# A nanobody on the strands and loops of a phage tail assembly chaperone

The surface covered by our binder was a stretch of beta strands and adjoining loops, where acidic, polar and hydrophobic side chains lay close together. It belonged to a tail assembly chaperone from Caudoviricetes, the tailed phages, and the binder was a nanobody of 119 residues. Nothing here was measured at the bench: every structure and every outcome was a computed prediction.

The target sequence, possibly a single domain of the protein: MSTTVREVGTITVETKIEIEVVKLNPDRLELRAGDQVIAAASLDDWSGKRVVDINLVSNFTNAFYVPDENEAIDALEDIGQLYLALKKGDL

The starting nanobody: QVQLVESGGGLVQAGGSLRLSCAASGYTDSINKMGWYRQAPGKERELVAGIDLSLGATYYADSVKGRFTISRDNAKNTVYLQMNSLKPEDTAVYYCAARTFLRPDYWYWGQGTQVTVSS

Computed backbone of the complex, before any changes:
Amino acid sequence: MSTTVREVGTITVETKIEIEVVKLNPDRLELRAGDQVIAAASLDDWSGKRVVDINLVSNFTNAFYVPDENEAIDALEDIGQLYLALKKGDL
Amino acid sequence: QVQLVESGGGLVQAGGSLRLSCAASGYTDSINKMGWYRQAPGKERELVAGIDLSLGATYYADSVKGRFTISRDNAKNTVYLQMNSLKPEDTAVYYCAARTFLRPDYWYWGQGTQVTVSS
Repeated sequence: MSTTVREVGTITVETKIEIEVVKLNPDRLELRAGDQVIAAASLDDWSGKRVVDINLVSNFTNAFYVPDENEAIDALEDIGQLYLALKKGDL
Repeated sequence: QVQLVESGGGLVQAGGSLRLSCAASGYTDSINKMGWYRQAPGKERELVAGIDLSLGATYYADSVKGRFTISRDNAKNTVYLQMNSLKPEDTAVYYCAARTFLRPDYWYWGQGTQVTVSS
């Protein structure tokens, strides 16, 4: 444990985090905020259907089916816009 | 890391019932699938029953439909497999399995519990 003898000053840095939909393989897309995965779309091996899973906050999960990859991309983009709105406090 | 602890296995006569339990602990926030797989000697591990925790959907192997029921206890991060009308061909090691939203290619496994169904 150390003790500060003299405060010299502070600097503030702006950090930009990219929010993007990334395709990992034919069966999986991820909505990422930097290194964090906040939603994903997968071809589900149990149901055989494409599922979008949302994990925007801890202990809150939701999921729904989409008919194809294009609808999955659109859904992930919409979730990304919602995430941006939440981070700005607009909701 | 997620730890899974199974219980409830044992020896039972054909036509009988058993209830398996699987408690999840550790970092459980992102678990979106839990289920039961089984492996008989000389056979490949197969899905018995699964529950998608986000969708609330359940899945069953054809060989157990109508006899087995998967359920969950929301308060305990626990899933159950109720096995009724047991048959000798249900004899296997039963494994609890869980998968997280974050690692879709990785299953966490319990150590397994033996279920033996005698004639």

Numbering ran sequentially along each chain, without an antibody scheme. At the outset, the binder's K33 and R99 paired with aspartates in a target loop, beside target W46. Binder L55, in CDR2, rested on the strands around target F64, and F101, in CDR3, lay near target A39 and A40.

A script picked the substitutions, always in the nanobody. Each design was built on the best one so far, its parent, and compared with it.

## CDR2 and the acidic loop

We begin with S54Y, in CDR2, where the serine only grazed target D53, T61, N62 and A63. Predicted binding was improved, and this design became the parent. The tyrosine lay against all of those residues and hydrogen-bonded to target N55, while binder N32 gained a hydrogen bond to target D53. In this setting, a ring with a polar tip probably helped by covering a largely polar surface that serine could hardly reach.

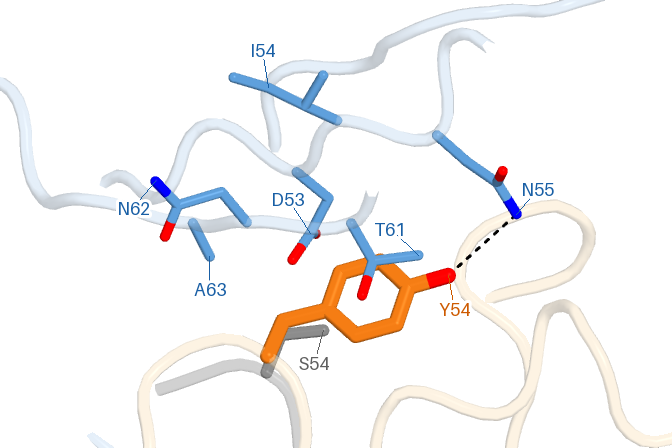
S54Y beside target D53, N55, T61, N62 and A63, with the old side chain in gray, the new one in orange and target residues in blue. The close-ups each come from a single predicted structure, whose polar contacts are dashed; only those that persist from model to model count as bonds in the text.

Next came K33F, I51F, D52L and R99Y together. K33, in CDR1, formed salt bridges with target D44 and D45 and leaned on W46, and R99, in CDR3, also paired with D45. In CDR2, I51 brushed W46, and D52 sat near the like charges of target D44 and D53. The design underperformed badly in silico. It could not be placed reliably on the target, plausibly because both positive partners of the acidic loop were gone.

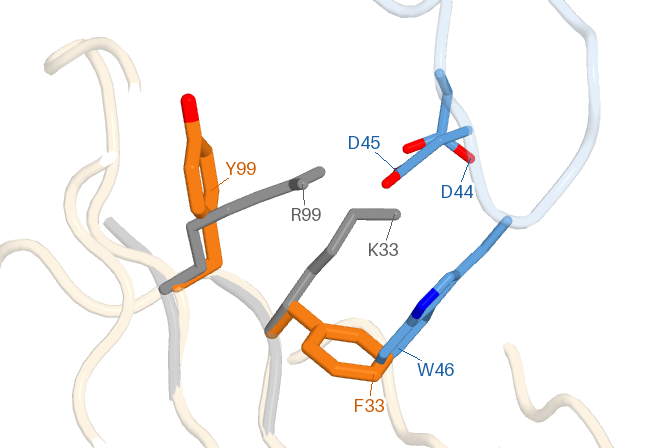
K33F and R99Y near target D44, D45 and W46, with the variant overlaid on the parent's pose.

Another design combined K33R, Y54H, Y59F and P104R. Alongside the lysine and tyrosine we just met, it replaced Y59, which touched target W46 and S47 and hydrogen-bonded to Y65, and P104, which rested on target R28. The set was predicted to be severely damaging, and no dependable pose emerged. An arginine facing R28 may have been repelled, but any of the four could have been responsible.

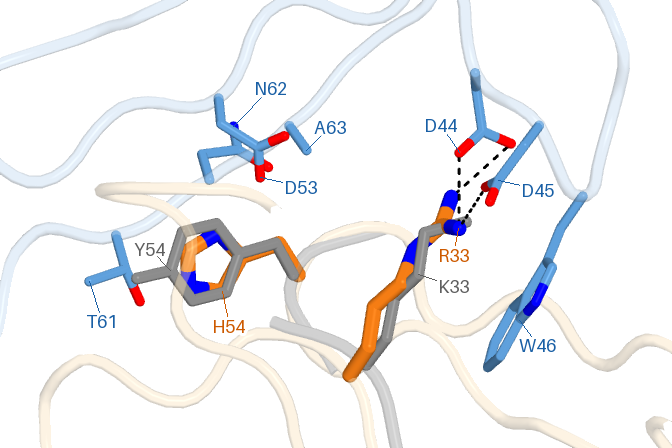
Y54H and K33R with target D44, D45, W46, D53, T61, N62 and A63.

L55E was tested alone, replacing the leucine that nestled against target V51, A63, F64 and Y65. Predicted binding was sharply reduced, with no convincing complex. That patch was hydrophobic, and a carboxylate there would presumably have given up its water without finding a compensating charge.

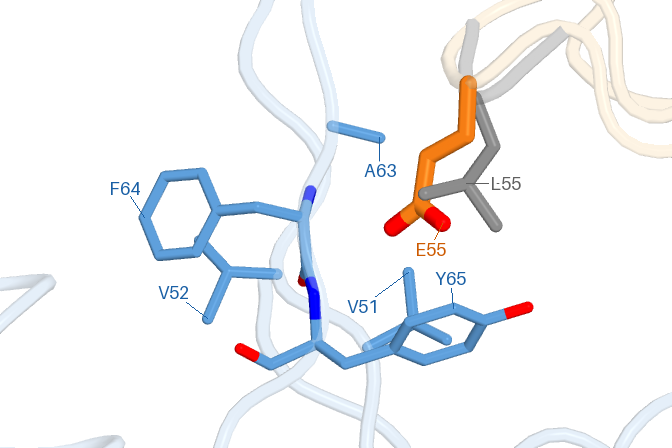
L55E near target V51, A63, F64 and Y65, with the variant superimposed on the parent's pose.

Then came I51V, F101S and P104F. I51 skimmed target W46 and P104 met R28, whereas F101 spread over target A39, A40, D53 and N55 and made a backbone hydrogen bond to R28. This design fell far below its parent in silico. V51 and F104 in the binder kept their predecessors' contacts, but S101 touched only D53, and the salt bridge from R99 to target D45 disappeared. Losing the hydrophobic cover at 101 was a likely contributor, though it was not isolated.

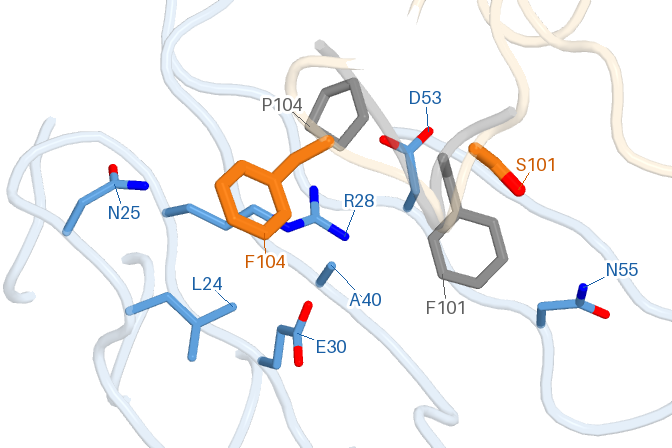
F101S and P104F with target R28, A40, D53, N55 and nearby residues.

I51W, L55W and Y59I all fell in CDR2, changing the light touch on target W46, the leucine on the hydrophobic patch, and the tyrosine against W46, S47 and Y65. The combination was predicted to be very damaging. With no trustworthy pose to inspect, crowding by two tryptophans could only be suspected.

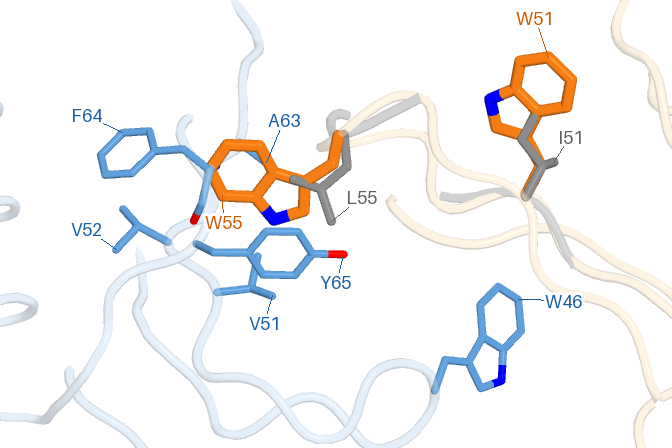
L55W and I51W near target W46, V51, F64 and Y65, with the variant laid over the parent's pose.

## The rim around target N55 and Y65

Now consider D29S, S30G and A57D. D29 and S30, in CDR1, made only glancing contact with target N55, as did A57, in CDR2, with target Y65. This design outperformed its parent in silico and replaced it. S29 made a backbone hydrogen bond to N55, G30 stayed peripheral, and D57 hydrogen-bonded to Y65. Binder F101 also reached target V37, although K33 lost its bridge to D45 and framework Y37 its bond to W46. The new polar bonds may have secured the rim, but the credit belonged to the set.

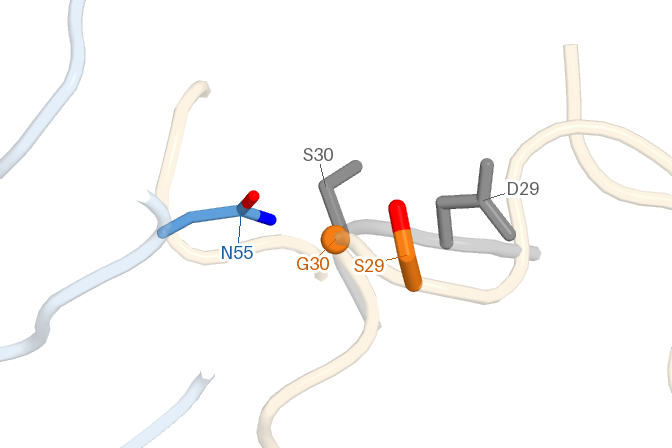
D29S and S30G next to target N55.

On this parent, Y54G, F101L and L102S shrank three side chains. Y54 covered target D53 and T61 through A63, F101 spanned V37, A39, A40, D53 and N55, and its CDR3 neighbor L102 touched V37. Predicted binding was essentially unchanged, and the parent stayed. Glycine hardly met the target, but L101 kept A39, D53, N55 and the backbone bond to R28, and S102 still reached V37. The contacts did not explain why the lost surface cost so little.

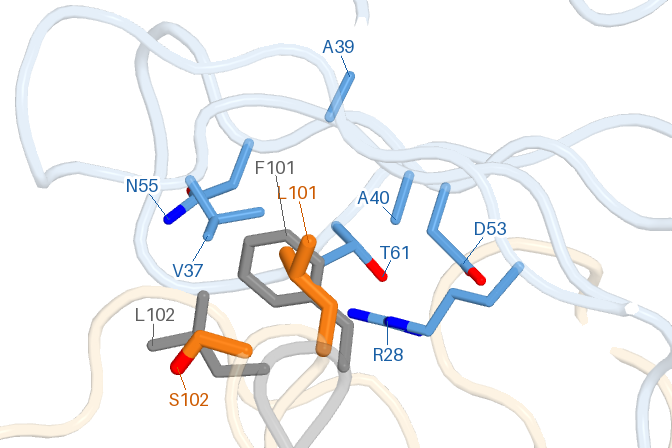
F101L and L102S with target R28, V37, A39, A40, D53 and N55.

## The acidic loop and the strands beneath CDR3

K33S, on its own, replaced the lysine that paired with target D44 and lay against W46. The design underperformed by a wide margin in silico and had no credible pose. Lysine offered a charged tip for the aspartate and a hydrocarbon stem for the tryptophan ring, and a short, neutral serine could probably supply neither.

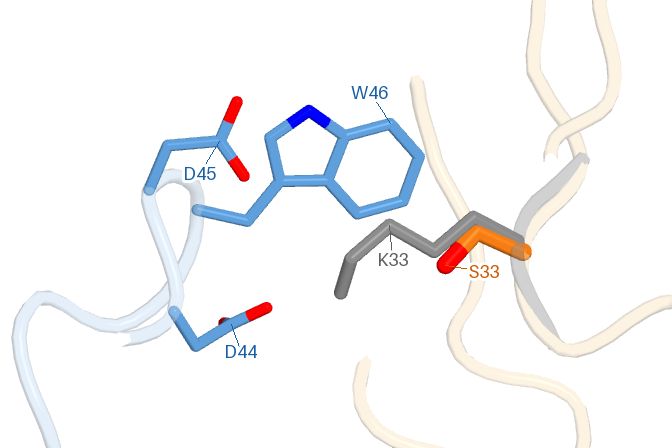
K33S near target D44, D45 and W46, with the variant overlaid on the parent's pose.

Y54Q, F101Y and L102P altered the ring beside target N62, the ring over A39 and A40, and the leucine at V37. Predicted binding was greatly reduced, and the binder's placement became uncertain. Proline might have distorted CDR3, or the added hydroxyl at 101 might have fitted poorly; this design could not separate the possibilities.

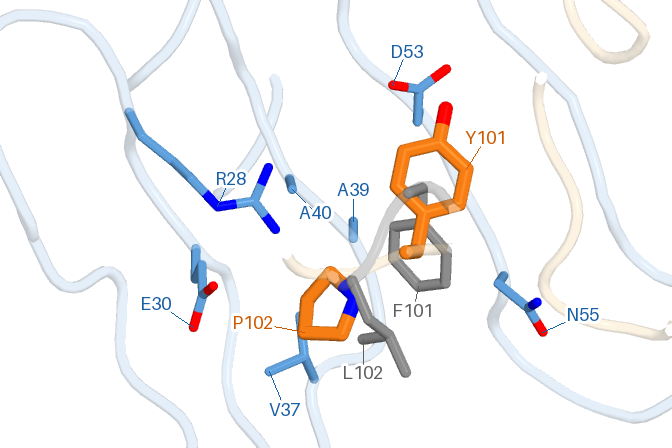
F101Y and L102P near target R28, V37, A39, A40, D53 and N55, with the variant set on the parent's pose.

What about F101L by itself, replacing the ring that stretched from target V37 to N55? It was predicted to be strongly damaging. The leucine kept the backbone bond to R28 but packed only on A40 and D53, and binder Y54 lost its bond to target N55. Since the same substitution had been tolerated alongside Y54G and L102S, the fit of leucine apparently depended on its neighbors.

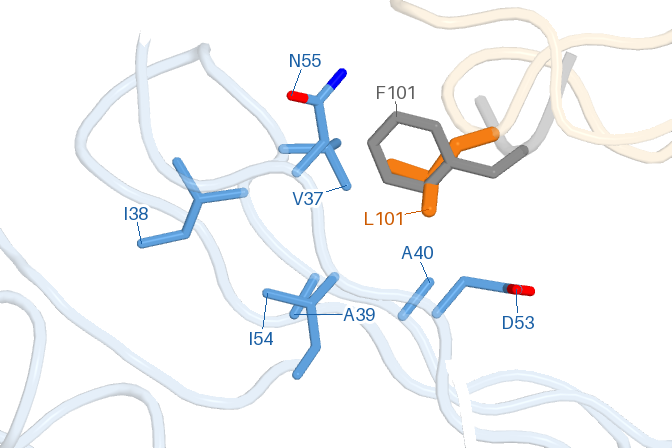
F101L with target V37, A39, A40, D53 and N55.

Y54G was also tried singly, removing the ring that covered target D53, T61, N62 and A63 and bonded to N55. It was predicted to be tolerated, with no real gain, so the parent remained. Glycine just skimmed T61 through A63, and binder S29 exchanged its backbone bond to N55 for a different hydrogen bond to that residue. Tyrosine had helped earlier but seemed dispensable here, perhaps because CDR1 now held N55.

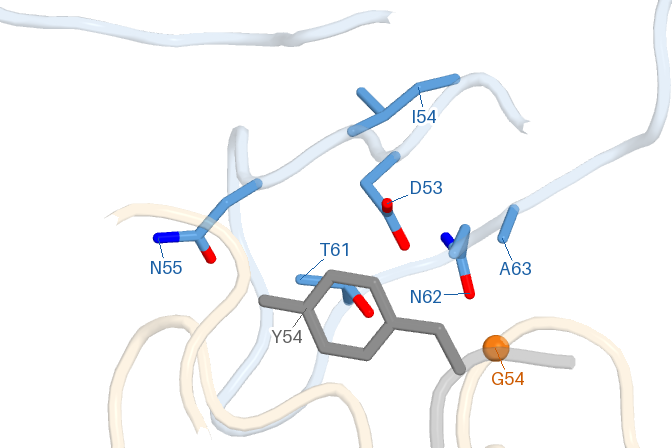
Y54G beside target D53, N55, T61, N62 and A63.

Y27R, Y54K and L102V touched all three CDRs. Y27 had only fleeting contact with target N55, Y54 lay between D53 and A63, and L102 met V37. The design underperformed in silico. R27 found no lasting partner, K54 bonded to the backbone of target I54 and touched N62 and A63, and V102 kept V37 while adding a backbone bond to R28. However, binder S29 and N32 lost their bonds to target N55 and D53, which may have outweighed those gains.

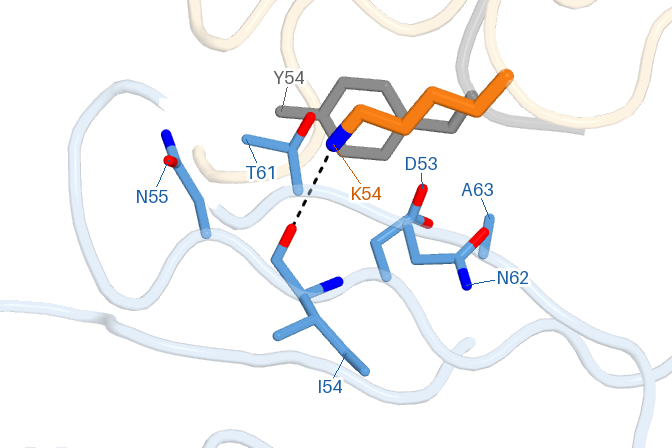
Y54K with target D53, I54, N55, T61, N62 and A63.

## The hydrophobic patch and the surroundings of W46

S29K, I51V, L55E and L102F replaced the serine bonded to target N55, the isoleucine near W46, and the leucines on the hydrophobic patch and on V37. Predicted binding was drastically reduced, with no settled pose. L55E had done as much alone in an earlier parent, so we learned little about the other three.

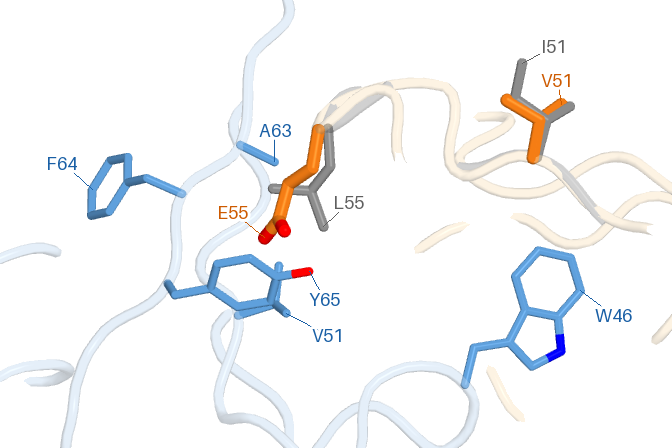
L55E and I51V near target W46, V51, A63, F64 and Y65, with the variant superimposed on the parent's pose.

With K33R, D57F and Y59A, the contacts at stake were the lysine's with target D44 and W46, the aspartate's bond to Y65, and the tyrosine's packing on W46 and S47. These substitutions were predicted to be highly damaging, and they left no reliable complex. Keeping a positive charge at 33 was not enough, though the changes at 57 and 59 could have been the cause.

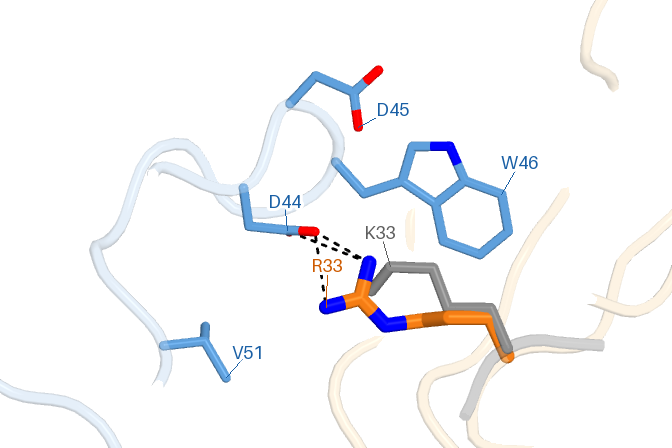
K33R with target D44, D45, W46 and V51.

L55W, now alone, put tryptophan where leucine had met target V51, A63, F64 and Y65. The design trailed its parent by a long way in silico and could not be positioned with confidence. Both a charged residue and a bulky hydrophobic one had now fared badly here, suggesting that the patch selected for size and shape as well as hydrophobicity.

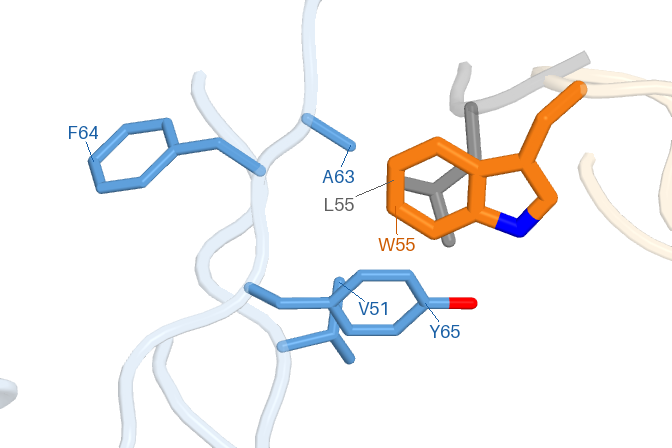
L55W with target V51, A63, F64 and Y65.

Y27L, K33V and I51Y changed two marginal contacts, with target N55 and W46 respectively at positions 27 and 51, and the lysine paired with D44. Predicted binding was much reduced, again without a believable pose. Loss of the lysine was the natural suspect, given K33S, although a tyrosine at 51 might also have disturbed CDR2.

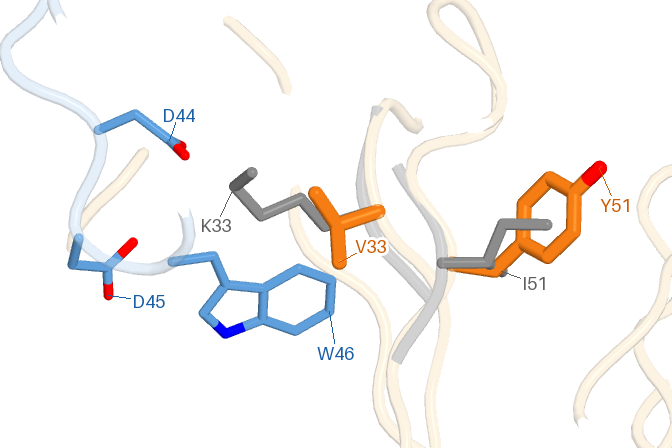
K33V and I51Y near target D44, D45 and W46, with the variant laid over the parent's pose.

D52L, Y54G and F101L came next. D52 faced the like charge of target D44, while the two rings covered the strands around N62 and A39. The set was predicted to be damaging. Yet L52 packed on D44 and W46, G54 made a backbone-to-backbone bond with target T61, and L101 kept all of the phenylalanine's partners. Binder S29 did lose its backbone bond to N55, but the contacts gave no clear explanation for the decline.

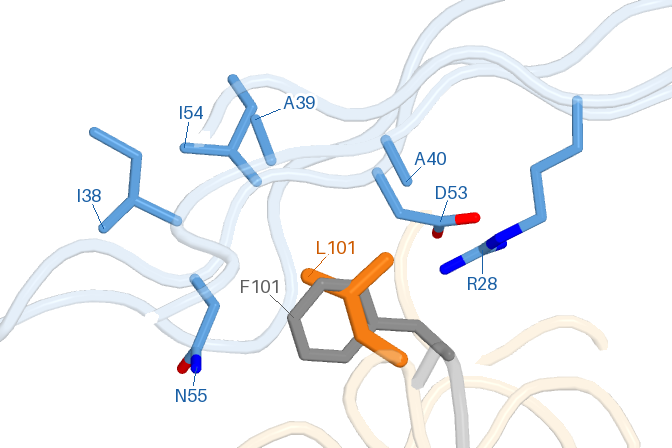
F101L with target R28, A39, A40, D53 and N55.

Another design joined D52L, L55I, F101L and L102S. It replaced the aspartate near target D44, the leucine on the hydrophobic patch, the ring over A39 and A40, and the leucine at V37. It outperformed the parent in silico and was carried forward. L52 packed on target D44, W46 and Y65, I55 kept the whole patch, L101 held A39, D53 and N55, and S102 stayed on V37. Binder Y27 and S29 hydrogen-bonded to target N55, which Y54 released. Trading charge repulsion for packing at 52 plausibly helped, and S102 may have accommodated L101, but neither effect was isolated.

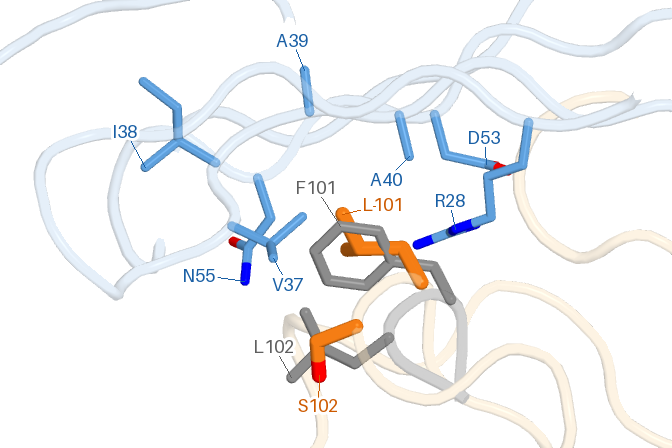
F101L and L102S with target R28, V37, A39, A40, D53 and N55.

## The interface as a whole

That last design was the best overall, carrying D29S, S30G, D52L, S54Y, L55I, A57D, F101L and L102S. It far outperformed the starting nanobody in silico, although its interface was predicted with only moderate confidence.

Its sequence: QVQLVESGGGLVQAGGSLRLSCAASGYTSGINKMGWYRQAPGKERELVAGILLYIGDTYYADSVKGRFTISRDNAKNTVYLQMNSLKPEDTAVYYCAARTLSRPDYWYWGQGTQVTVSS

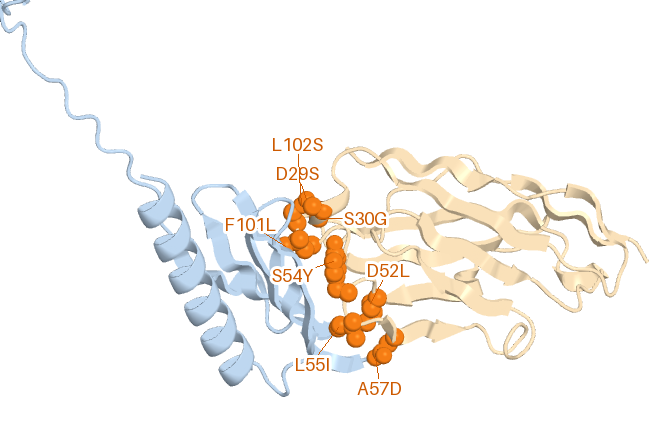
The whole final complex, with the target in pale blue, the binder in pale orange and side chains that differ from the start as orange spheres.

So what did this target want? The predictions favored lysine at binder position 33, which with R99 met target D44 and D45, and a medium aliphatic side chain, leucine or isoleucine, at 55 against target V51, A63, F64 and Y65. In the best design, binder L47, L52, Y59 and W107 surrounded target W46. Position 101 favored a hydrophobic residue over the strands: phenylalanine served, while leucine held up only in designs that also carried S102.

At the rim, the predictions favored hydrogen-bonding groups, with binder Y27 and S29 at target N55, N32 at D53 and D57 at Y65, though none was tested alone. Tyrosine at 54 helped at first, but glycine was later tolerated.

The clearest things to avoid, by these predictions, were stripping the charge and reach from position 33, putting an acid or a bulky ring at 55, and shrinking 101 with no accompanying change.